# Shaping a minibinder against an SMI1/KNR4 family protein

A tryptophan sits on one of this target's helices, with phenylalanines for neighbours and acidic residues nearby. It belongs to an SMI1/KNR4 family protein from Oscillospiraceae, and our sequence may cover just one domain. Facing it is a helical minibinder of 81 residues.

Target sequence: MIEMKIKSFKKLTDEQIKKIENRIHVKLPEDYREFLKSTGGGVVEKDETNRIMLKTIGREIVLDVLYGDDENNESGNIMFWMKQFEGEMLENSIIIGDDLFQGFLVMVCDGVNKGIYYWDDSYNFESSNDENNMYWIADSFEQLFKHLTE

Starting binder: MERYERIREALRKVIDDEEVIEEVIAIIVEAAEREKGKLSDESLEKLRRVLEENGYYDEDMERRFNVRFQKLFLYYKFLAQ

All structures and binding effects here come from a prediction model, and none is a laboratory measurement.

The binder meets the target mainly through helix 4, with additions from helix 1 and a loop. A script picks the swaps, always in the binder. Each candidate is built on and compared with the current lead, which at first is the starting design.

## Leu79→Phe

Putting phenylalanine at the tail of helix 4 gives a predicted loss. Leucine rests against the target's Lys7, Val43 and Glu45, while phenylalanine keeps only a hydrogen bond from its backbone to Lys7. The rigid ring seems to fit this spot less well.

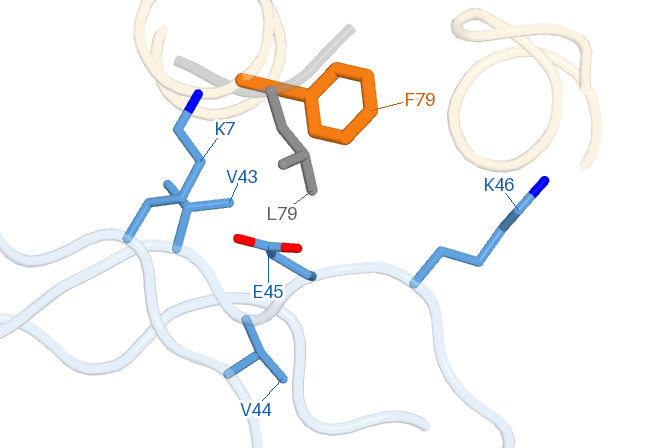
Leu79→Phe beside the target's Lys7, Val43 and Glu45, with the old side chain gray, the new one orange and target residues blue. These views use one predicted model apiece and draw its polar contacts as dashes; the text counts only contacts that most of the models share.

## Tyr75→Lys

The predicted loss here is large. On helix 4, the tyrosine covers the target's Val43 and Leu100; with lysine, the binder has no reliable placement. A flexible, charged chain is probably a poor cover for that greasy surface.

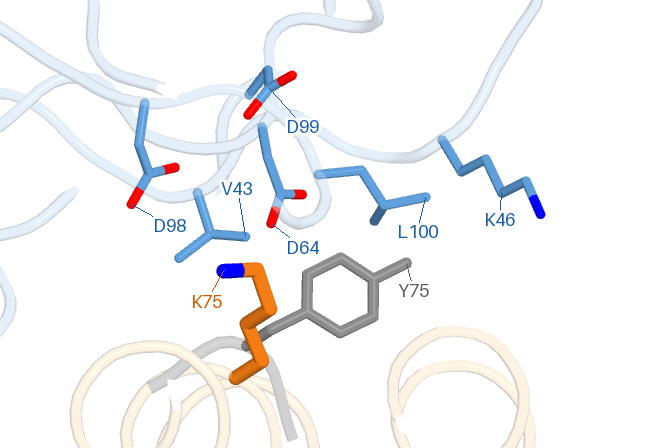
Tyr75→Lys near the target's Val43 and Leu100.

## Lys71→Ser

This candidate is predicted to bind about as well as the current lead, which stays. From mid-helix 4, lysine lies along the target's Trp81, Asp98, Leu100 and Phe104 and hydrogen-bonds to the Gly103 backbone. Serine keeps Trp81 and hydrogen-bonds to Asp98. New bonds from other binder residues to the target's Gln102 may offset the lost packing.

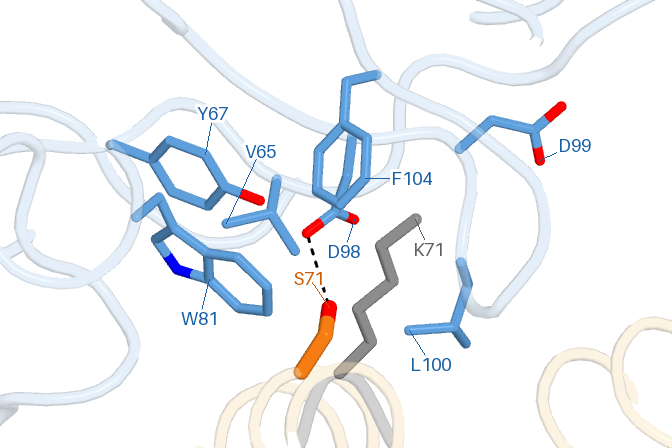
Lys71→Ser among the target's Trp81, Asp98, Leu100 and Phe104.

## Arg6→Asp

Reversing this helix 1 charge leaves predicted binding essentially unchanged, and the swap is dropped. Arginine forms salt bridges with the target's Asp64 and Asp99 and packs against Val62 and Leu100. Aspartate only grazes the surface, so those bridges apparently contribute little, perhaps because water competes for them.

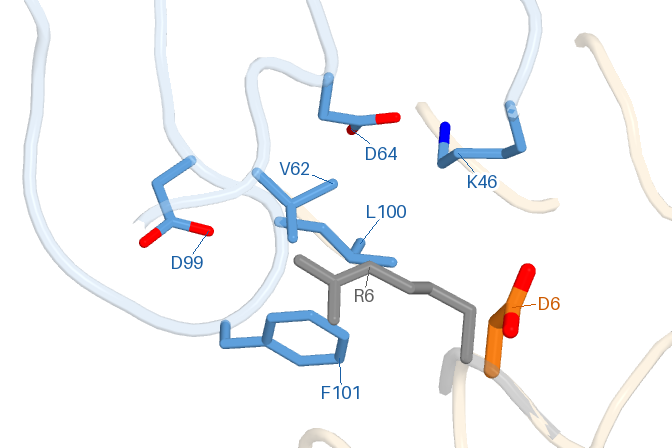
Arg6→Asp with the target's Val62, Asp64, Asp99 and Leu100.

## Glu9→Arg

Predicted binding holds level, and the current lead stands. This helix 1 glutamate has no lasting contact, and arginine merely brushes the target's Asp47. Meanwhile, the binder's Arg6 loses its bridge to the target's Asp99.

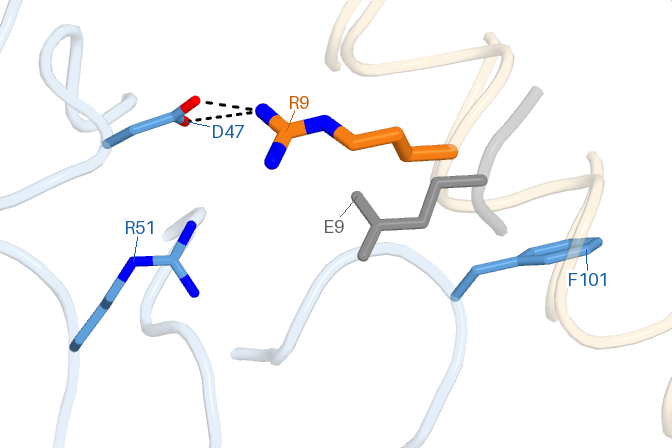
Glu9→Arg near the target's Asp47, Arg51 and Phe101.

## Lys71→Tyr

Tyrosine brings a large predicted loss. Lysine's contacts around the target's Trp81 and Asp98 give way to a complex that cannot be modelled with confidence. Since little serine is tolerated, the likely problem is fitting a stiff ring there.

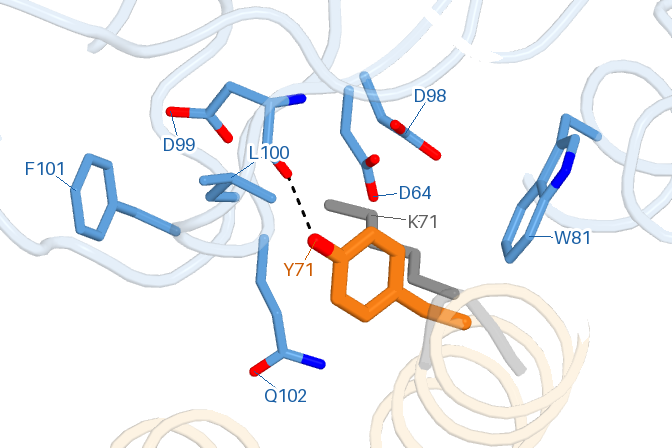
Lys71→Tyr near the target's Trp81, Asp98 and Leu100.

## Arg6→Trp

The result is a predicted loss. Tryptophan leans on the target's Lys46, Val62 and Leu100 and gives up arginine's salt bridges. Aspartate loses those too without harm, which points toward the ring's bulk as the cause.

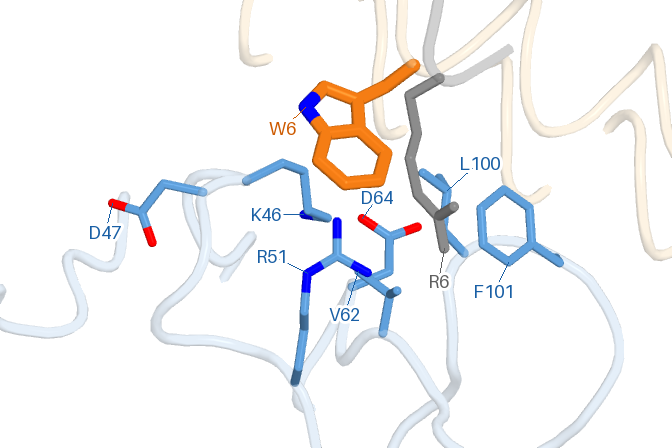
Arg6→Trp with the target's Lys46, Val62, Asp64 and Leu100.

## Leu74→Gln

Glutamine at this helix 4 position registers a predicted loss. Leucine touches the target's Phe9, Val65, Ser75 and Gly76. Glutamine gains a hydrogen bond to Asn73 but leaves Phe9 and Val65, seemingly a poor trade for the hydrophobic contact.

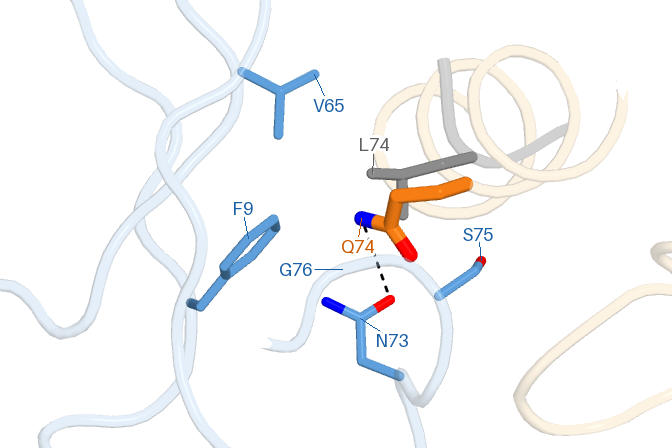
Leu74→Gln among the target's Phe9, Val65, Asn73, Ser75 and Gly76.

## Leu74→Tyr

A predicted loss follows this swap as well. Tyrosine retains the target's Val65, Ser75 and Gly76 but misses Phe9. Leucine's branched shape appears to matter along with its greasiness.

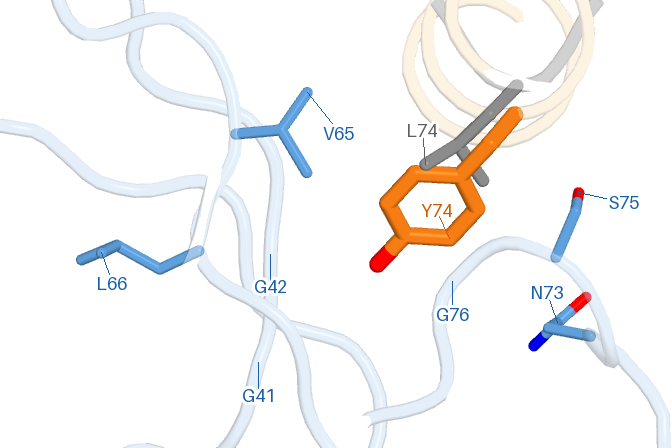
Leu74→Tyr beside the target's Val65, Ser75 and Gly76.

## Lys13→Trp

There is no appreciable predicted change, so lysine stays. From helix 1 it skims the target's Gln102, whereas tryptophan settles against Asn124. A big ring on a polar loop residue apparently adds little.

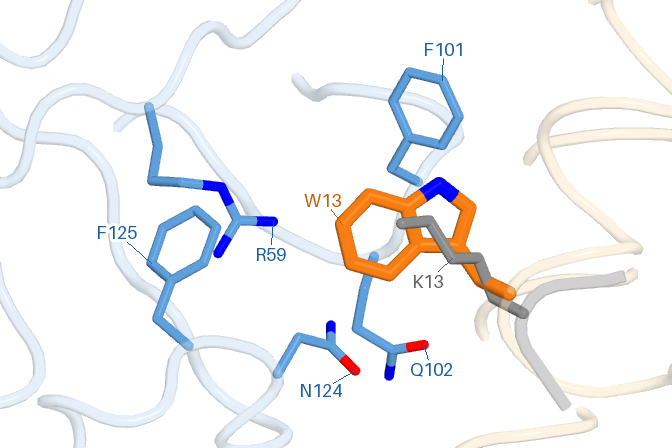
Lys13→Trp near the target's Gln102 and Asn124.

## Phe78→Val

Valine delivers a predicted gain and becomes part of the current lead. Near the end of helix 4, phenylalanine touches the target's Phe9, Val43 and Asn73; valine keeps Phe9 and Val43 and picks up Lys7.

The binder's Leu74 now reaches the target's Asn73, and the binder's Gln70 gains a backbone hydrogen bond with the target's Ser75. The smaller side chain may let the helix seat more snugly.

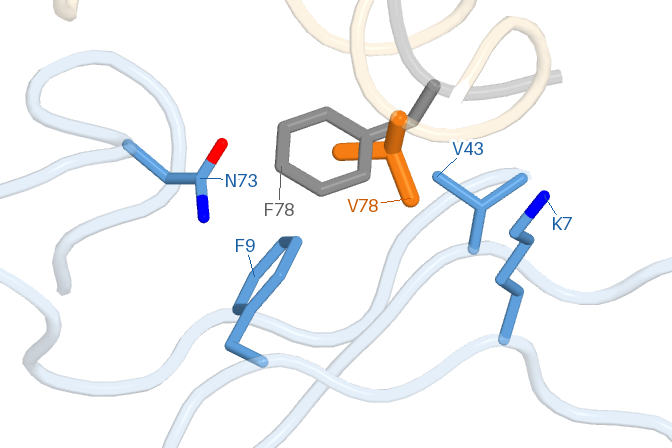
Phe78→Val with the target's Lys7, Phe9, Val43 and Asn73.

## Arg64→Met + Leu72→Asn + Tyr75→Trp + Leu79→Lys

Together, these helix 4 swaps cause a large predicted loss. In the current lead, Arg64 forms a salt bridge with the target's Asp121, Leu72 touches its Phe101, Tyr75 covers its Val43, Asp64 and Leu100, and Leu79 meets its Lys7 and Val43. The candidate has no dependable pose, and no one swap can be blamed.

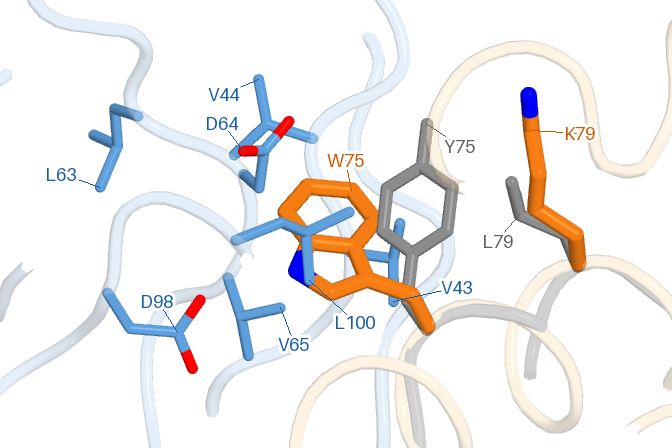
Tyr75→Trp + Leu79→Lys, laid onto the earlier design's pose, near the target's Val43, Asp64 and Leu100.

## Lys71→His

With histidine, the predicted loss is large. It keeps the target's Trp81, Asp98 and Phe104 and hydrogen-bonds to Tyr67 and the Phe101 backbone, but loses Leu100 and Gly103. The binder's Gln70 also loses its bond to the target's Ser75. As with tyrosine, a ring seems awkward where a slender or small side chain fits.

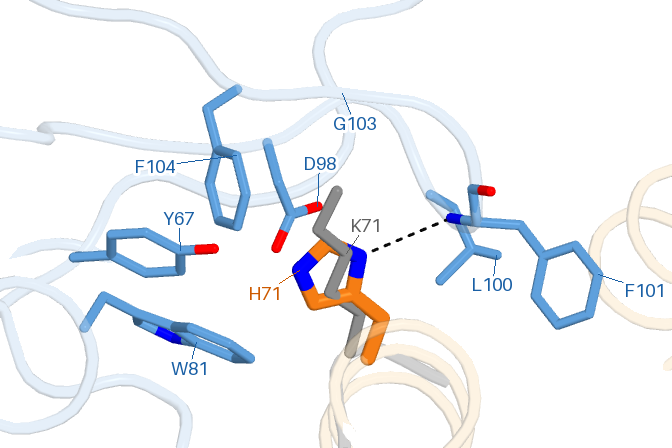
Lys71→His among the target's Tyr67, Trp81, Asp98 and Phe104.

## Phe69→Arg

This helix 4 swap produces a large predicted loss. Phenylalanine touches the target's Phe101, and with arginine no convincing complex emerges. That contact hardly explains so big an effect; the ring may also support the binder's own fold.

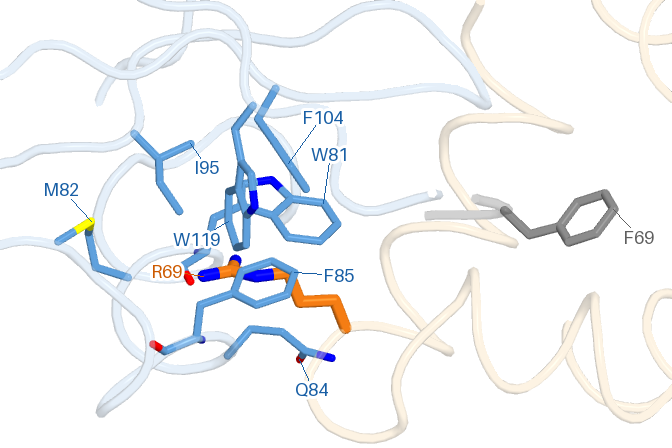
Phe69→Arg, laid onto the earlier design's pose, with the target's Trp81, Phe85 and Phe104.

## Val67→Ile

One extra carbon on helix 4 yields a predicted gain, and this candidate takes over as the current lead. Valine contacts the target's Trp81 and Phe104, and isoleucine extends to Phe85, probably filling the aromatic patch better. Helix 1 contacts shift too, with the binder's Arg6, Glu9 and Lys13 replacing Leu11 and Val14 against the target's Phe101.

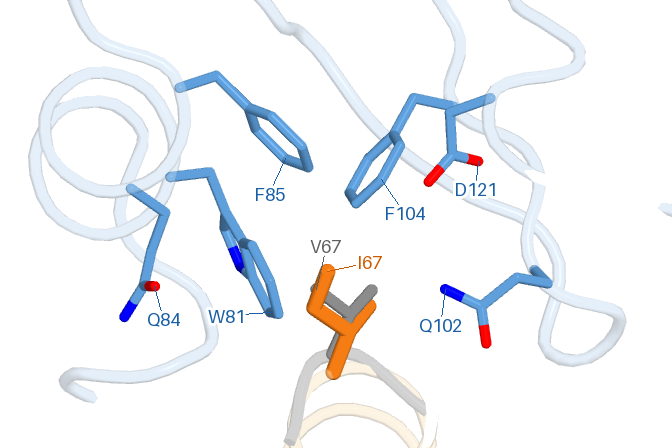
Val67→Ile against the target's Trp81, Phe85 and Phe104.

## Leu74→Pro

Proline incurs a large predicted loss. It keeps the target's Ser75 and Gly76 but abandons Phe9, Val65 and Asn73. Lacking a backbone NH, it probably also distorts helix 4, which could explain the greater damage than with glutamine or tyrosine.

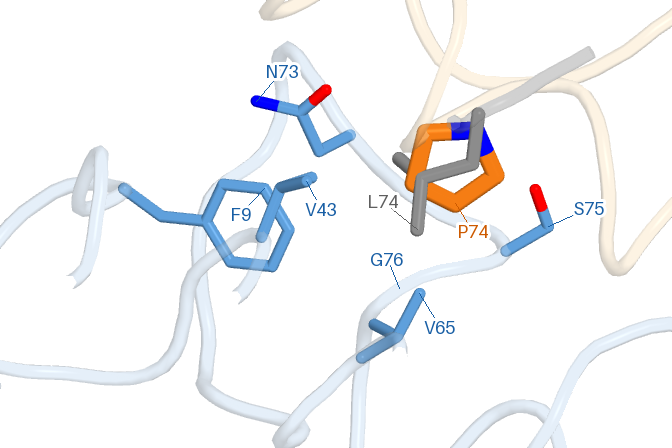
Leu74→Pro near the target's Phe9, Val65, Ser75 and Gly76.

## Lys38→His + Arg64→Gly + Arg68→His + Leu79→Phe

This combination comes out as a large predicted loss. In the binder's loop, His38 replaces a salt bridge to the target's Glu74 with a hydrogen bond. On helix 4, Gly64 loses the target's Ser122, His68 adds its Phe101 alongside Gln102, and Phe79 reaches beyond its Val43 to Lys7 and Glu45.

Glycine may weaken the helix, and Leu79→Phe is unfavorable alone in the starting design, but the effects cannot be separated here.

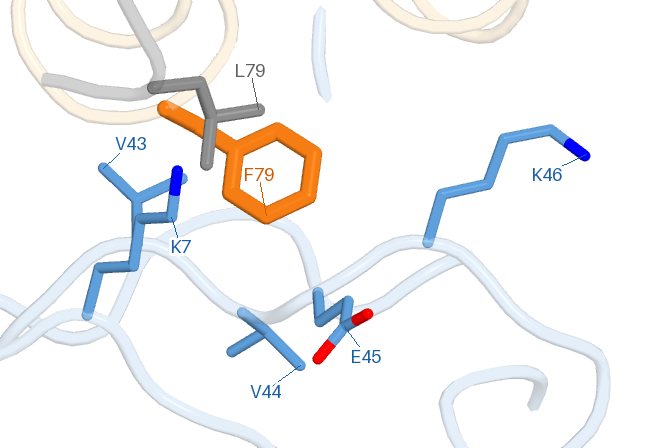
Leu79→Phe, one of this candidate's swaps, beside the target's Lys7, Val43 and Glu45.

## Arg63→Tyr

Replacing this helix 4 arginine leads to a predicted loss. Arginine lies on the target's Phe85, hydrogen-bonds to the Gln84 backbone and forms a salt bridge with Glu88. Tyrosine sits against Ser122 and Tyr123 instead, which apparently cannot replace that mix of packing and charge pairing.

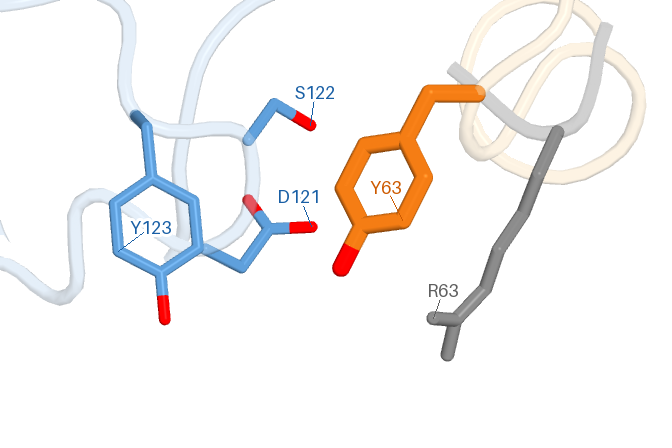
Arg63→Tyr, with the old binder laid onto the new pose, near the target's Asp121, Ser122 and Tyr123.

## Arg6→Lys + Glu9→Gln + Ile67→Phe + Arg68→Leu

The set earns a predicted gain and becomes the current lead. On helix 1, Lys6 preserves the salt bridge to the target's Asp64 and the contact with its Phe101, exchanging its Val62 for Leu100. The binder's Gln9 stays on that same Phe101.

On helix 4, Phe67 adds the target's Gln84 to the Trp81, Phe85 and Phe104 that isoleucine touches. Leu68 leaves the target's Gln102 and only grazes its Leu100. Ring-against-ring packing is plausible chemistry here, but the gain belongs to the swaps as a group.

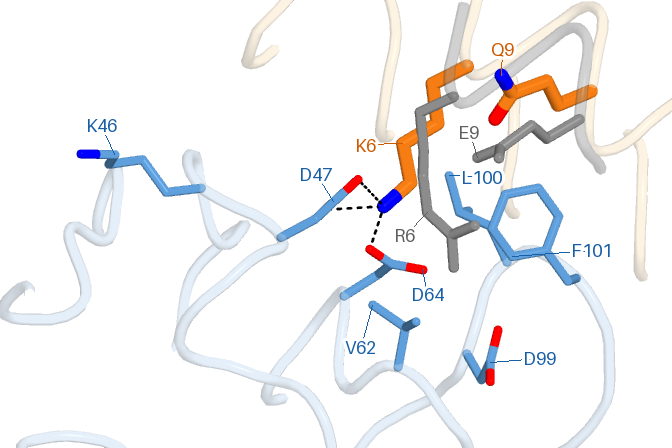
Arg6→Lys + Glu9→Gln near the target's Asp64, Leu100 and Phe101.

## The resulting design

The best design carries Arg6→Lys + Glu9→Gln + Val67→Phe + Arg68→Leu + Phe78→Val. It shows a large predicted gain over the start, with a confidently modelled interface.

Final binder: MERYEKIRQALRKVIDDEEVIEEVIAIIVEAAEREKGKLSDESLEKLRRVLEENGYYDEDMERRFNFLFQKLFLYYKVLAQ

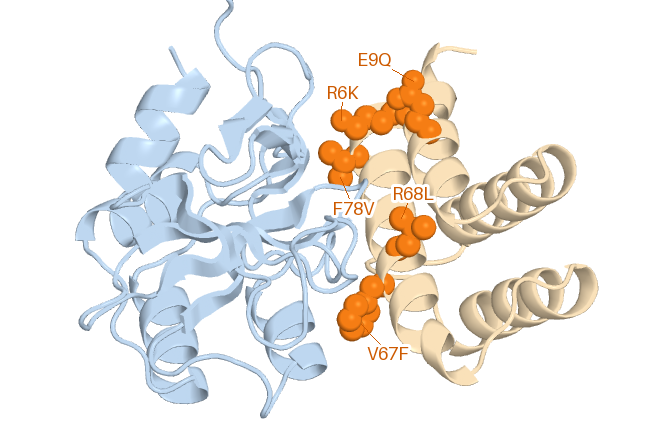
The whole final complex, with the target pale blue, the binder pale orange and side chains that differ from the start as orange spheres.

## What this target wants

The predictions favor a helix that spans the target's hydrophobic patches with well-sized side chains. Against the target's Trp81, Phe85 and Phe104, binder position 67 does better with isoleucine than valine, and phenylalanine suits it in combination. Around the target's Phe9, Val43, Val65 and Leu100, the preferred binder residues are Leu74, Tyr75, a compact Val78 and Leu79.

Among polar residues, the predictions favor the binder's Arg63 beside the target's Glu88, and lysine or serine at position 71 near the target's Asp98. The binder's Gly37 and Lys38 hold the target's Glu74–Ser75 loop in both the starting and final models, though neither is tested alone. Helix 1 is more forgiving, tolerating charge reversals at positions 6 and 9.

The modelled results argue against rings at binder position 71, bulky aromatics at 6, 74, 78 and 79, proline or glutamine at 74, and positive charges in place of Phe69 or Tyr75.